Antibody Fv designs against Cro protein from Weiservirinae

Target, Cro protein: MQNFKHELRWNPERVANLLQANGIRGRYELAKRLNLTKSTVYVTFSADWSGAATHNMIAALAAEFDVPIEYLVHVAEREAAA

Starting Fv, numbered sequentially along each chain: VH: QVQLQESGPGLVKPSETLSLTCTVSGFSISNYNLHWVRQAPGKGLEWLGVILLNDYIFYNTPFTSRLTISVDTSKNQFSLKLSSVTAADTAVYYCARHDPRDPEHWGQGTLVTVSS VL: EIVLTQSPDFQSVTPKEKVTITCRASQSVISSLHWYQQKPDQSPKLLIKHASTLESGIPSRFSGSGSGTDFTLTINSLEAEDAATYYCQQRFSAPVTFGQGTKLEIK

Backbone model:
Amino acid sequence: MQNFKHELRWNPERVANLLQANGIRGRYELAKRLNLTKSTVYVTFSADWSGAATHNMIAALAAEFDVPIEYLVHVAEREAAA
Amino acid sequence: QVQLQESGPGLVKPSETLSLTCTVSGFSISNYNLHWVRQAPGKGLEWLGVILLNDYIFYNTPFTSRLTISVDTSKNQFSLKLSSVTAADTAVYYCARHDPRDPEHWGQGTLVTVSS
Amino acid sequence: EIVLTQSPDFQSVTPKEKVTITCRASQSVISSLHWYQQKPDQSPKLLIKHASTLESGIPSRFSGSGSGTDFTLTINSLEAEDAATYYCQQRFSAPVTFGQGTKLEIK
């Protein structure tokens, strides 16, 4: 079993900026906009738009909101259990 | 009505700085992605850079040392400065507004010639 | 950097014919692939956004398809005013890139 040391994380201020510019006020509204379940969105985003980014969600945001993926995420070391 | 218009000198001497302004109307710069694109005579489109939501700027790699994109929200303008120009920088320069929500708008373009 | 390769570079076509232009990306852009039309001495004009969505005001004879790395622009019954150069563009990953262009000429 492999344990990856690094992960992609959201840039929460940039995600918030993007979503506010698009009239999306919270995770529930994002789920509706993308036609996804609440659990899909809530697993990757905290309420402040922080979290570990999943590859499908990165692609979904980049395609829906027309920004380069490099705006949305950065590489980080995995957090210890918080 | 959404409009973008490029302005600046049509002739720039080699080694000097090319400076262009895109004046926009009908929208807030802070809500849109604004691009600079150029096209050398008879050639294809070349992307120069973007300012995303008045927040972050990406530059095309060959230009990172010579290109500055900036915004003046009080004047509804965003600008391009390209330093140390050569004849290879001769092109029509376009500014453009890209957004998935609204129709895309481009300026009409302005030709800049780099010549002695 | 994602390279977009269009095919063909040039095509001379008869009105009413179906025209197909392809764009191949060097790595996946999912559906963040856009098609532009540019006529001489004019700004580029967006035709198709996000691989297959027709921009407002664009005739329905234009369509787009594909995802990932292989994309197609189709003109189902060519009109004389469709003579132009066509570009694909990706905005999925910085830097934003364009294909080299495909020039369509009317016979």

Nothing here is measured in a lab: all structures and effects are computed predictions.

1. Heavy-chain L53I+F58Y is predicted to be very harmful. In the starting sequence, Leu53 lies against target Asn17, Leu18 and Ala21, while Phe58 covers target Pro68, Glu70 and Tyr71. The variant has no reliable pose, so crowding by the shifted branch or the added hydroxyl is only a guess.

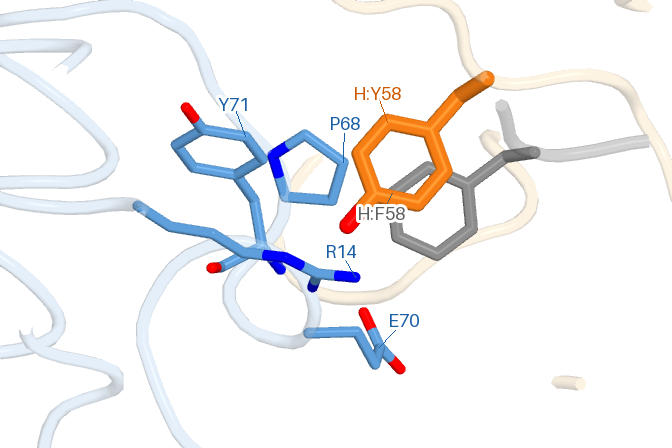
Heavy-chain F58Y beside target Arg14, Pro68, Glu70 and Tyr71, with the old side chain gray, the new one orange and target residues blue. The close-ups each come from a single predicted structure, whose polar contacts are dashed; the text goes by what most predictions agree on, which may be fewer bonds.

2. With heavy-chain L52H + light-chain A94G, predicted binding is far weaker. Leu52 and Ala94 both touch target Pro68, and Leu52 also meets target Tyr71. A polar imidazole and a missing methyl may spoil this hydrophobic packing, though the variant cannot be placed with confidence.

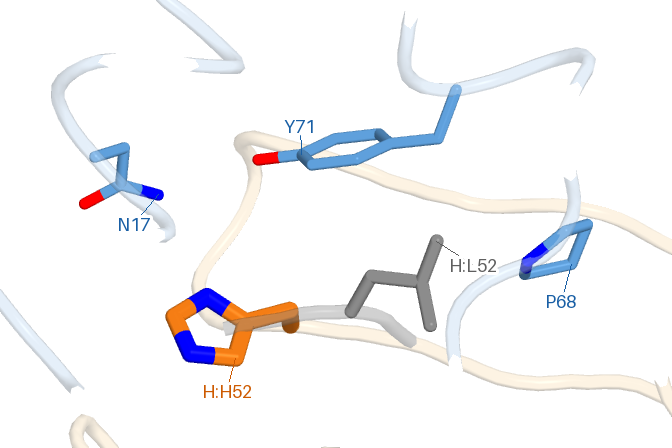
Heavy-chain L52H overlaid on the parent pose, near target Asn17, Pro68 and Tyr71.

3. Heavy-chain D55L + light-chain S93V gives a much poorer predicted binder. In the parent sequence, Asp55 hydrogen-bonds to target Tyr71 and Ser93 to target Glu70. The new pose is uncertain, but neither hydrocarbon side chain can make those bonds, which plausibly explains the loss.

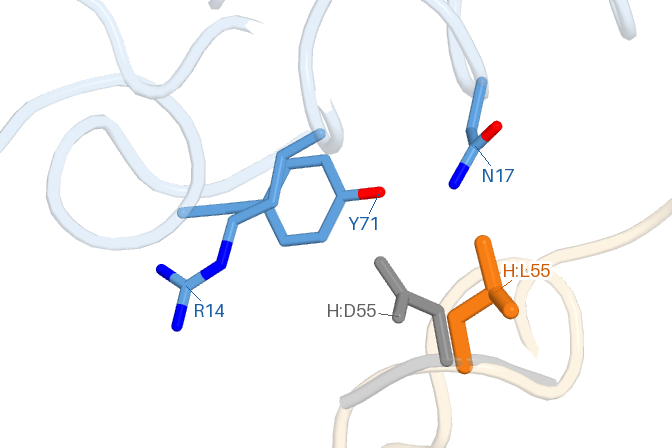
Heavy-chain D55L with target Arg14, Asn17 and Tyr71.

4. The predicted effect of heavy-chain L52D + light-chain S93I is strongly negative. No dependable complex emerges. Aspartate would put a charge where leucine covers target Pro68 and Tyr71, and isoleucine lacks the hydroxyl that bonds to target Glu70. Either could be responsible.

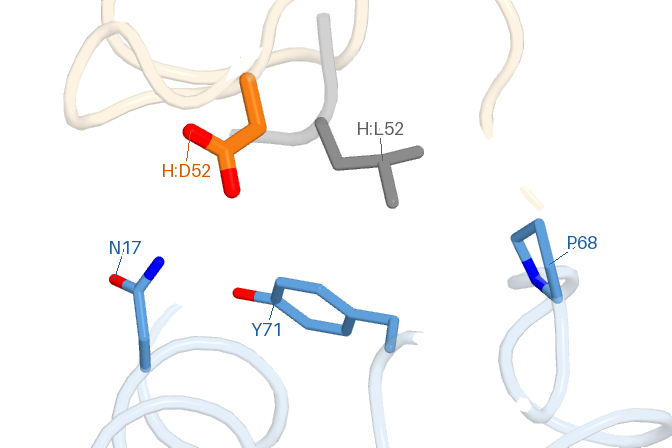
Heavy-chain L52D overlaid on the parent pose, beside target Asn17, Pro68 and Tyr71.

5. Heavy-chain P100K + light-chain F92D sharply weakens predicted binding. Pro100 rests on target Phe65 and Asp66. Phe92 contacts target Ala62 and Ile69 and shares a backbone hydrogen bond with the latter. Aspartate seems ill suited to that nonpolar patch, but there is no trustworthy pose to check.

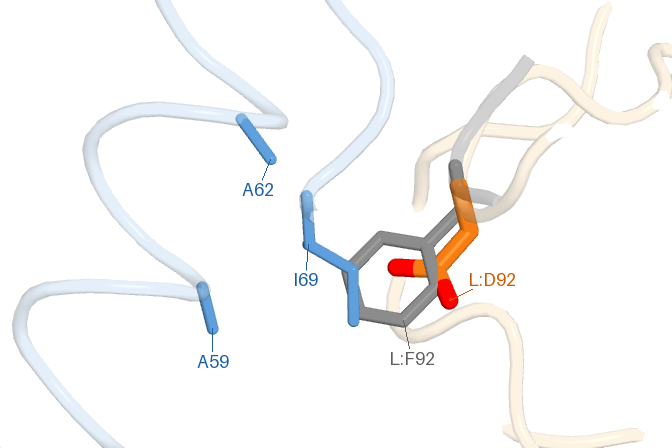
Light-chain F92D overlaid on the parent pose, with target Ala59, Ala62 and Ile69.

6. Light-chain R91K+A94R, in CDR-L3, is predicted to be very harmful. Arg91 forms a salt bridge with target Asp66, while Ala94 touches target Pro68 and bonds through its backbone to Glu70. The new geometry is unresolved: lysine keeps the charge but may lack the reach, and arginine may overfill alanine's space.

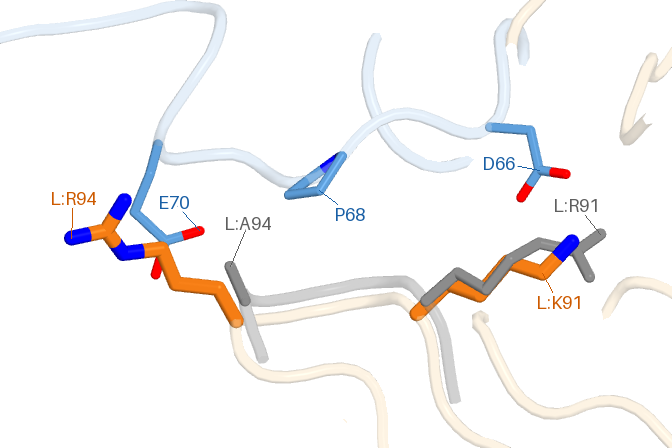
Light-chain R91K+A94R overlaid on the parent pose, near target Asp66, Pro68 and Glu70.

7. Heavy-chain Y56L + light-chain V96I is predicted to be harmless but no real gain, so it is not kept. Leu56 sits against target Arg14 and Tyr71 as tyrosine does, suggesting that a ring is dispensable, and neither residue at 96 has a steady contact. On the heavy chain, Leu53 reaches target Tyr71, Asp55 gains a salt bridge to target Arg14, and Arg101 nears the like charge of target Arg33.

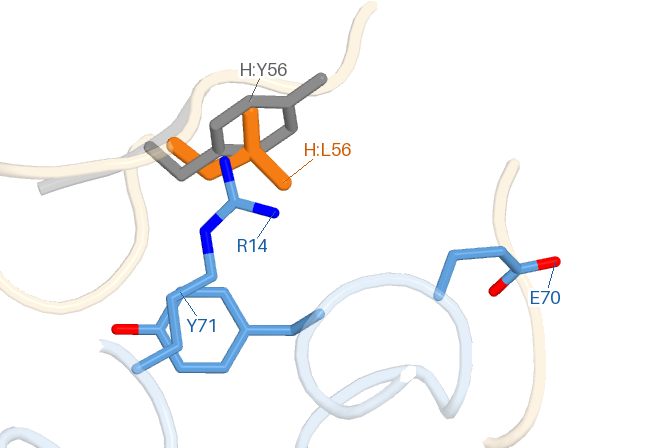
Heavy-chain Y56L with target Arg14, Glu70 and Tyr71.

8. Heavy-chain I57T+P100A is predicted to be helpful and becomes the parent sequence. Position 57 has no steady contact before or after. Ala100 keeps target Phe65 but leaves Asp66. Neighbouring Arg101 trades its hydrogen bonds with target Ala21 and Asn22 for packing against Arg33, despite their like charges, and light-chain Phe92 adds target Ala59. Removing proline may let CDR-H3 settle differently, though threonine could also contribute.

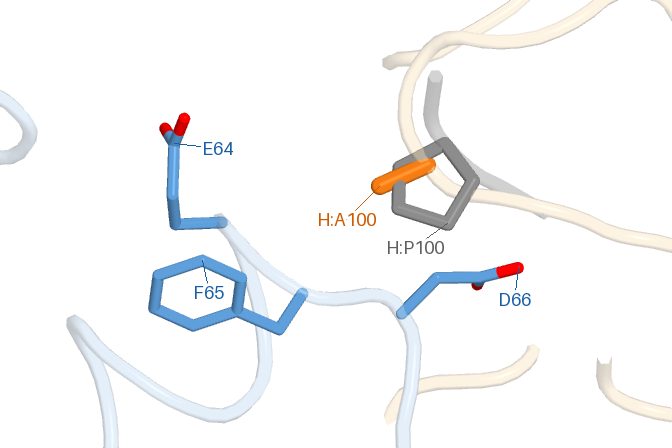
Heavy-chain P100A with target Glu64, Phe65 and Asp66.

9. Predicted binding is far weaker with heavy-chain L52F+Y56F. Both original residues touch target Tyr71, with Leu52 also on target Pro68 and Tyr56 on target Arg14. No convincing pose results. Since leucine is tolerated at 56 in design 7, excess bulk at 52 is the likelier cause.

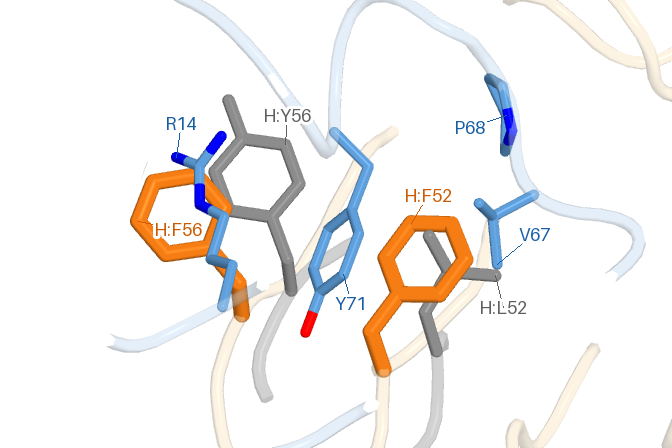
Heavy-chain L52F+Y56F with target Arg14, Val67, Pro68 and Tyr71.

10. Heavy-chain D55I+A100K is a much poorer predicted binder. Ile55 touches target Asn17 in place of aspartate's hydrogen bond and packing with Tyr71. Lys100 exchanges target Phe65 for a salt bridge with Glu64. Heavy-chain Leu52 gains target Val67, and light-chain Phe92 loses target Ala62. The new charge pair apparently cannot offset the losses.

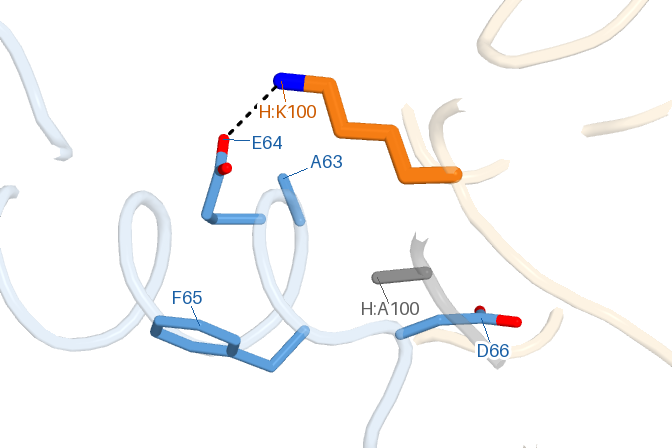
Heavy-chain A100K with target Ala63, Glu64, Phe65 and Asp66.

11. For heavy-chain Y56D+R101L, the predicted effect is strongly negative. In the parent sequence, Tyr56 covers target Arg14 and Tyr71, while Arg101 lies along target Arg33 and forms a salt bridge with Glu64. The variant's placement is uncertain, but leucine cannot keep that bridge and aspartate offers little packing surface.

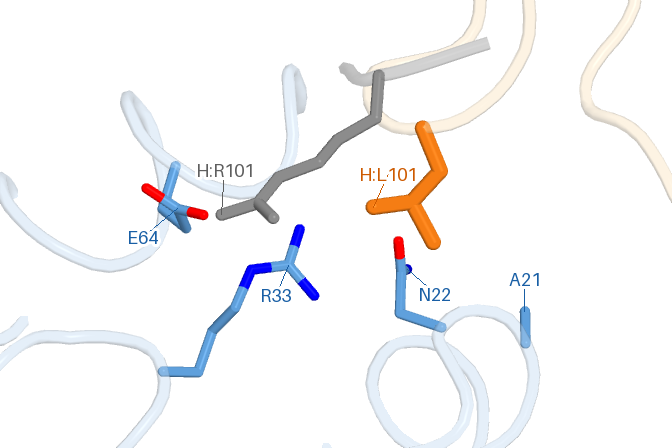
Heavy-chain R101L overlaid on the parent pose, with target Ala21, Asn22, Arg33 and Glu64.

12. Heavy-chain H98Y + light-chain F92I is predicted to do substantial harm. His98 only grazes target Asp66, whereas Phe92 spans target Ala59, Ala62 and Ile69. Isoleucine may cover too little of that patch, or tyrosine may crowd CDR-H3; without a reliable pose, both remain conjecture.

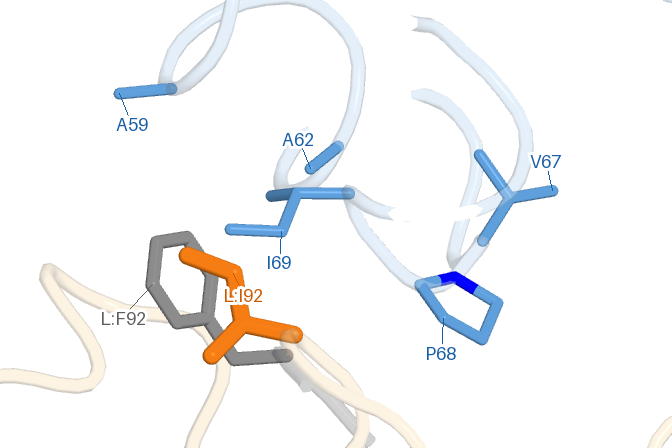
Light-chain F92I with target Ala59, Ala62, Val67, Pro68 and Ile69.

13. Predicted binding is stronger with heavy-chain Y56H+E104D, and both mutations carry forward. His56 retains the packing against target Arg14 and Tyr71 and adds a hydrogen bond to Arg14, presumably through an accepting ring nitrogen. Position 104 has no steady contact either way, and light-chain Ile30 eases off target Ala59. The new bond is a plausible but unisolated cause.

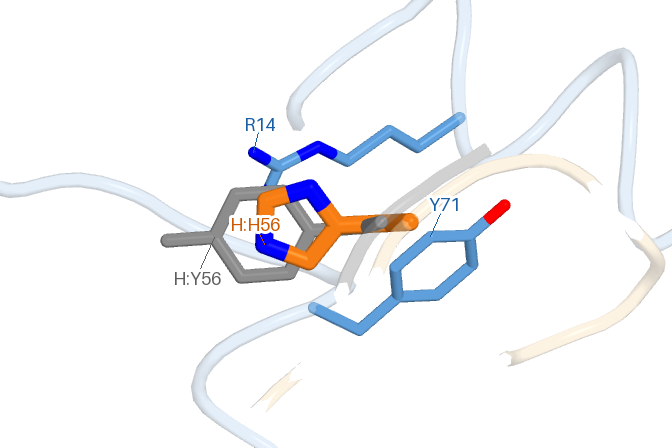
Heavy-chain Y56H with target Arg14 and Tyr71.

14. Heavy-chain N54V+D102E is a better predicted binder and replaces the parent sequence. Neither position contacts the target consistently, before or after, so direct contacts do not explain the gain. Heavy-chain Arg101 acquires a hydrogen bond to the backbone of target Arg33, which may reflect a change in loop shape.

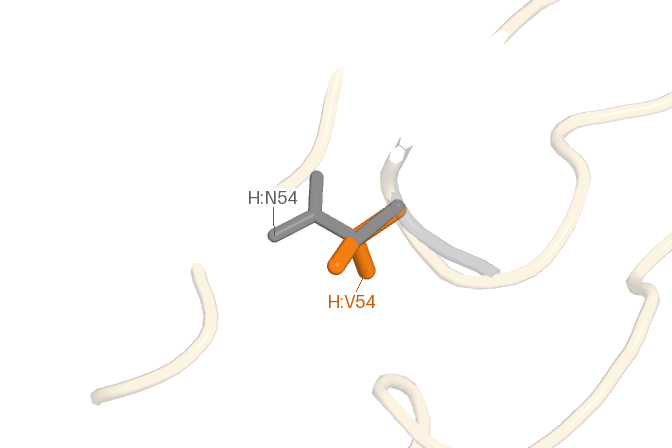
Heavy-chain N54V, with no target residue near enough to draw.

15. The predicted effect of heavy-chain D99S + light-chain I30S is positive, and the pair is kept. Old and new residues alike only brush the target, 99 at Asp66 and 30 at Ala59. Light-chain His50 gains a hydrogen bond to the backbone of target Ala63, and heavy-chain Asp55 loses a contact with target Asn17. Removing a negative charge near Asp66 may relieve repulsion.

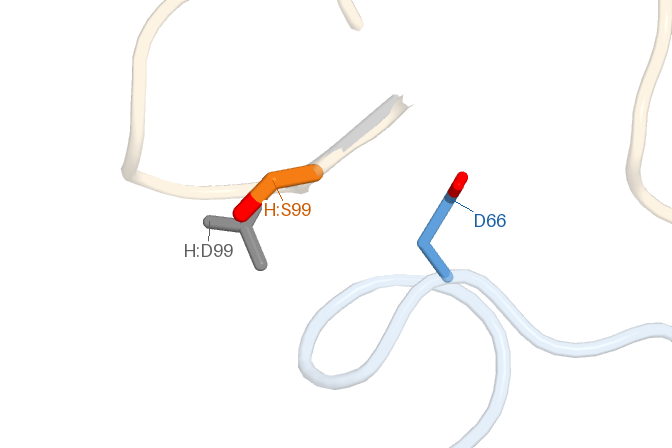
Heavy-chain D99S beside target Asp66.

16. With heavy-chain N33R + light-chain H50W, predicted binding is much weaker. Both original residues hydrogen-bond to the target backbone, Asn33 at Phe65 and Asp66 and His50 at Ala63. Larger side chains probably cannot fit so close to the main chain, although no credible pose is available to show it.

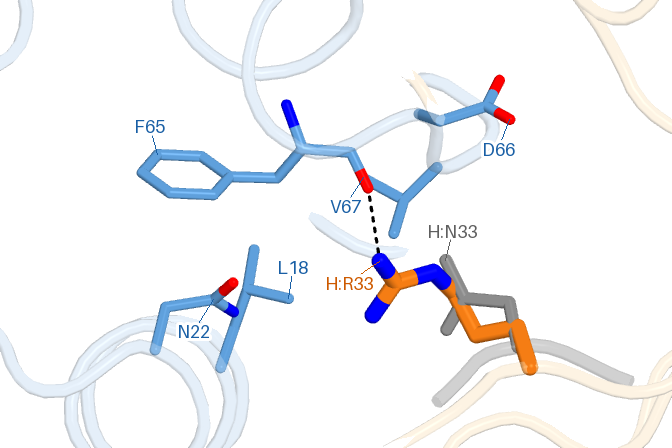
Heavy-chain N33R with target Leu18, Asn22, Phe65, Asp66 and Val67.

17. Heavy-chain S99N+R101Y is predicted to be very harmful. Asn99, like serine, scarcely reaches target Asp66. Tyr101 touches and hydrogen-bonds to target Glu64, but arginine's salt bridge there and its contacts with target Arg33 disappear. Heavy-chain Leu52 also loses target Val67. Together with design 11, this suggests that 101 needs arginine's charge and reach.

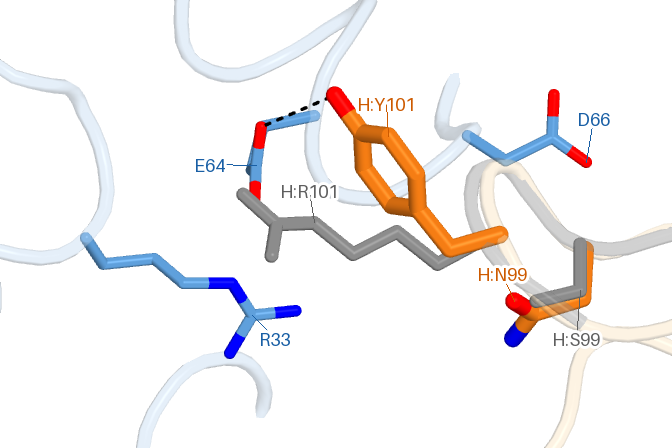
Heavy-chain S99N+R101Y with target Arg33, Glu64 and Asp66.

Design 15 is the best overall, a far better predicted binder than the start, with a confidently modelled interface. It carries heavy-chain N54V+Y56H+I57T+D99S+P100A+D102E+E104D and light-chain I30S.

Final Fv: VH: QVQLQESGPGLVKPSETLSLTCTVSGFSISNYNLHWVRQAPGKGLEWLGVILLVDHTFYNTPFTSRLTISVDTSKNQFSLKLSSVTAADTAVYYCARHSAREPDHWGQGTLVTVSS VL: EIVLTQSPDFQSVTPKEKVTITCRASQSVSSSLHWYQQKPDQSPKLLIKHASTLESGIPSRFSGSGSGTDFTLTINSLEAEDAATYYCQQRFSAPVTFGQGTKLEIK

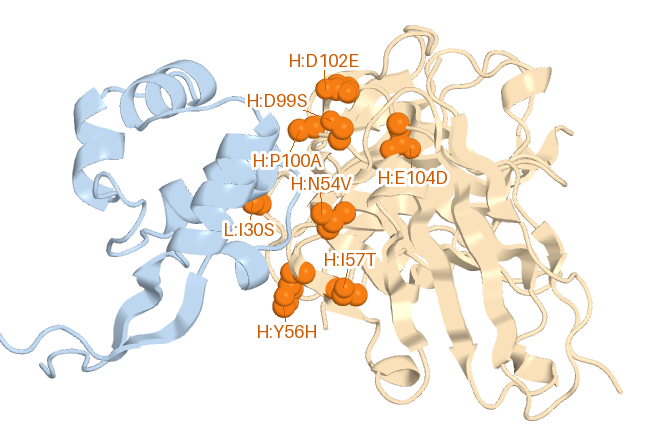
The whole final complex, with the target pale blue, the binder pale orange and side chains that differ from the start as orange spheres.

The predictions favor a binder that covers the target from Ala59 to Tyr71 with closely fitted hydrophobic residues and polar partners around them. Because every design pairs two mutations, preferences at single positions are inferences. Heavy-chain Leu52 and Phe58 and light-chain Ala94 surround target Pro68, heavy-chain Leu53 meets target Leu18 and Ala21, and light-chain Phe92 spreads its ring over target Ala59, Ala62 and Ile69.

The target's acidic residues are best matched by light-chain Arg91 for Asp66, heavy-chain Arg101 for Glu64 and the hydroxyl of light-chain Ser93 for Glu70. Compact hydrogen-bonding side chains suit the other polar sites: heavy-chain Asp55 at target Tyr71, heavy-chain His56 at target Arg14, and heavy-chain Asn33 and light-chain His50 along the target backbone.

Predicted gains come mostly from the margins, in designs that include small, neutral residues at heavy-chain 99 and 100. The predictions disfavor adding charge or bulk to the hydrophobic contacts, reshaping them even conservatively, replacing the hydrogen-bonding groups at heavy-chain 55 or light-chain 93 with hydrocarbon, placing lysine at heavy-chain 100, and giving up either salt-bridging arginine.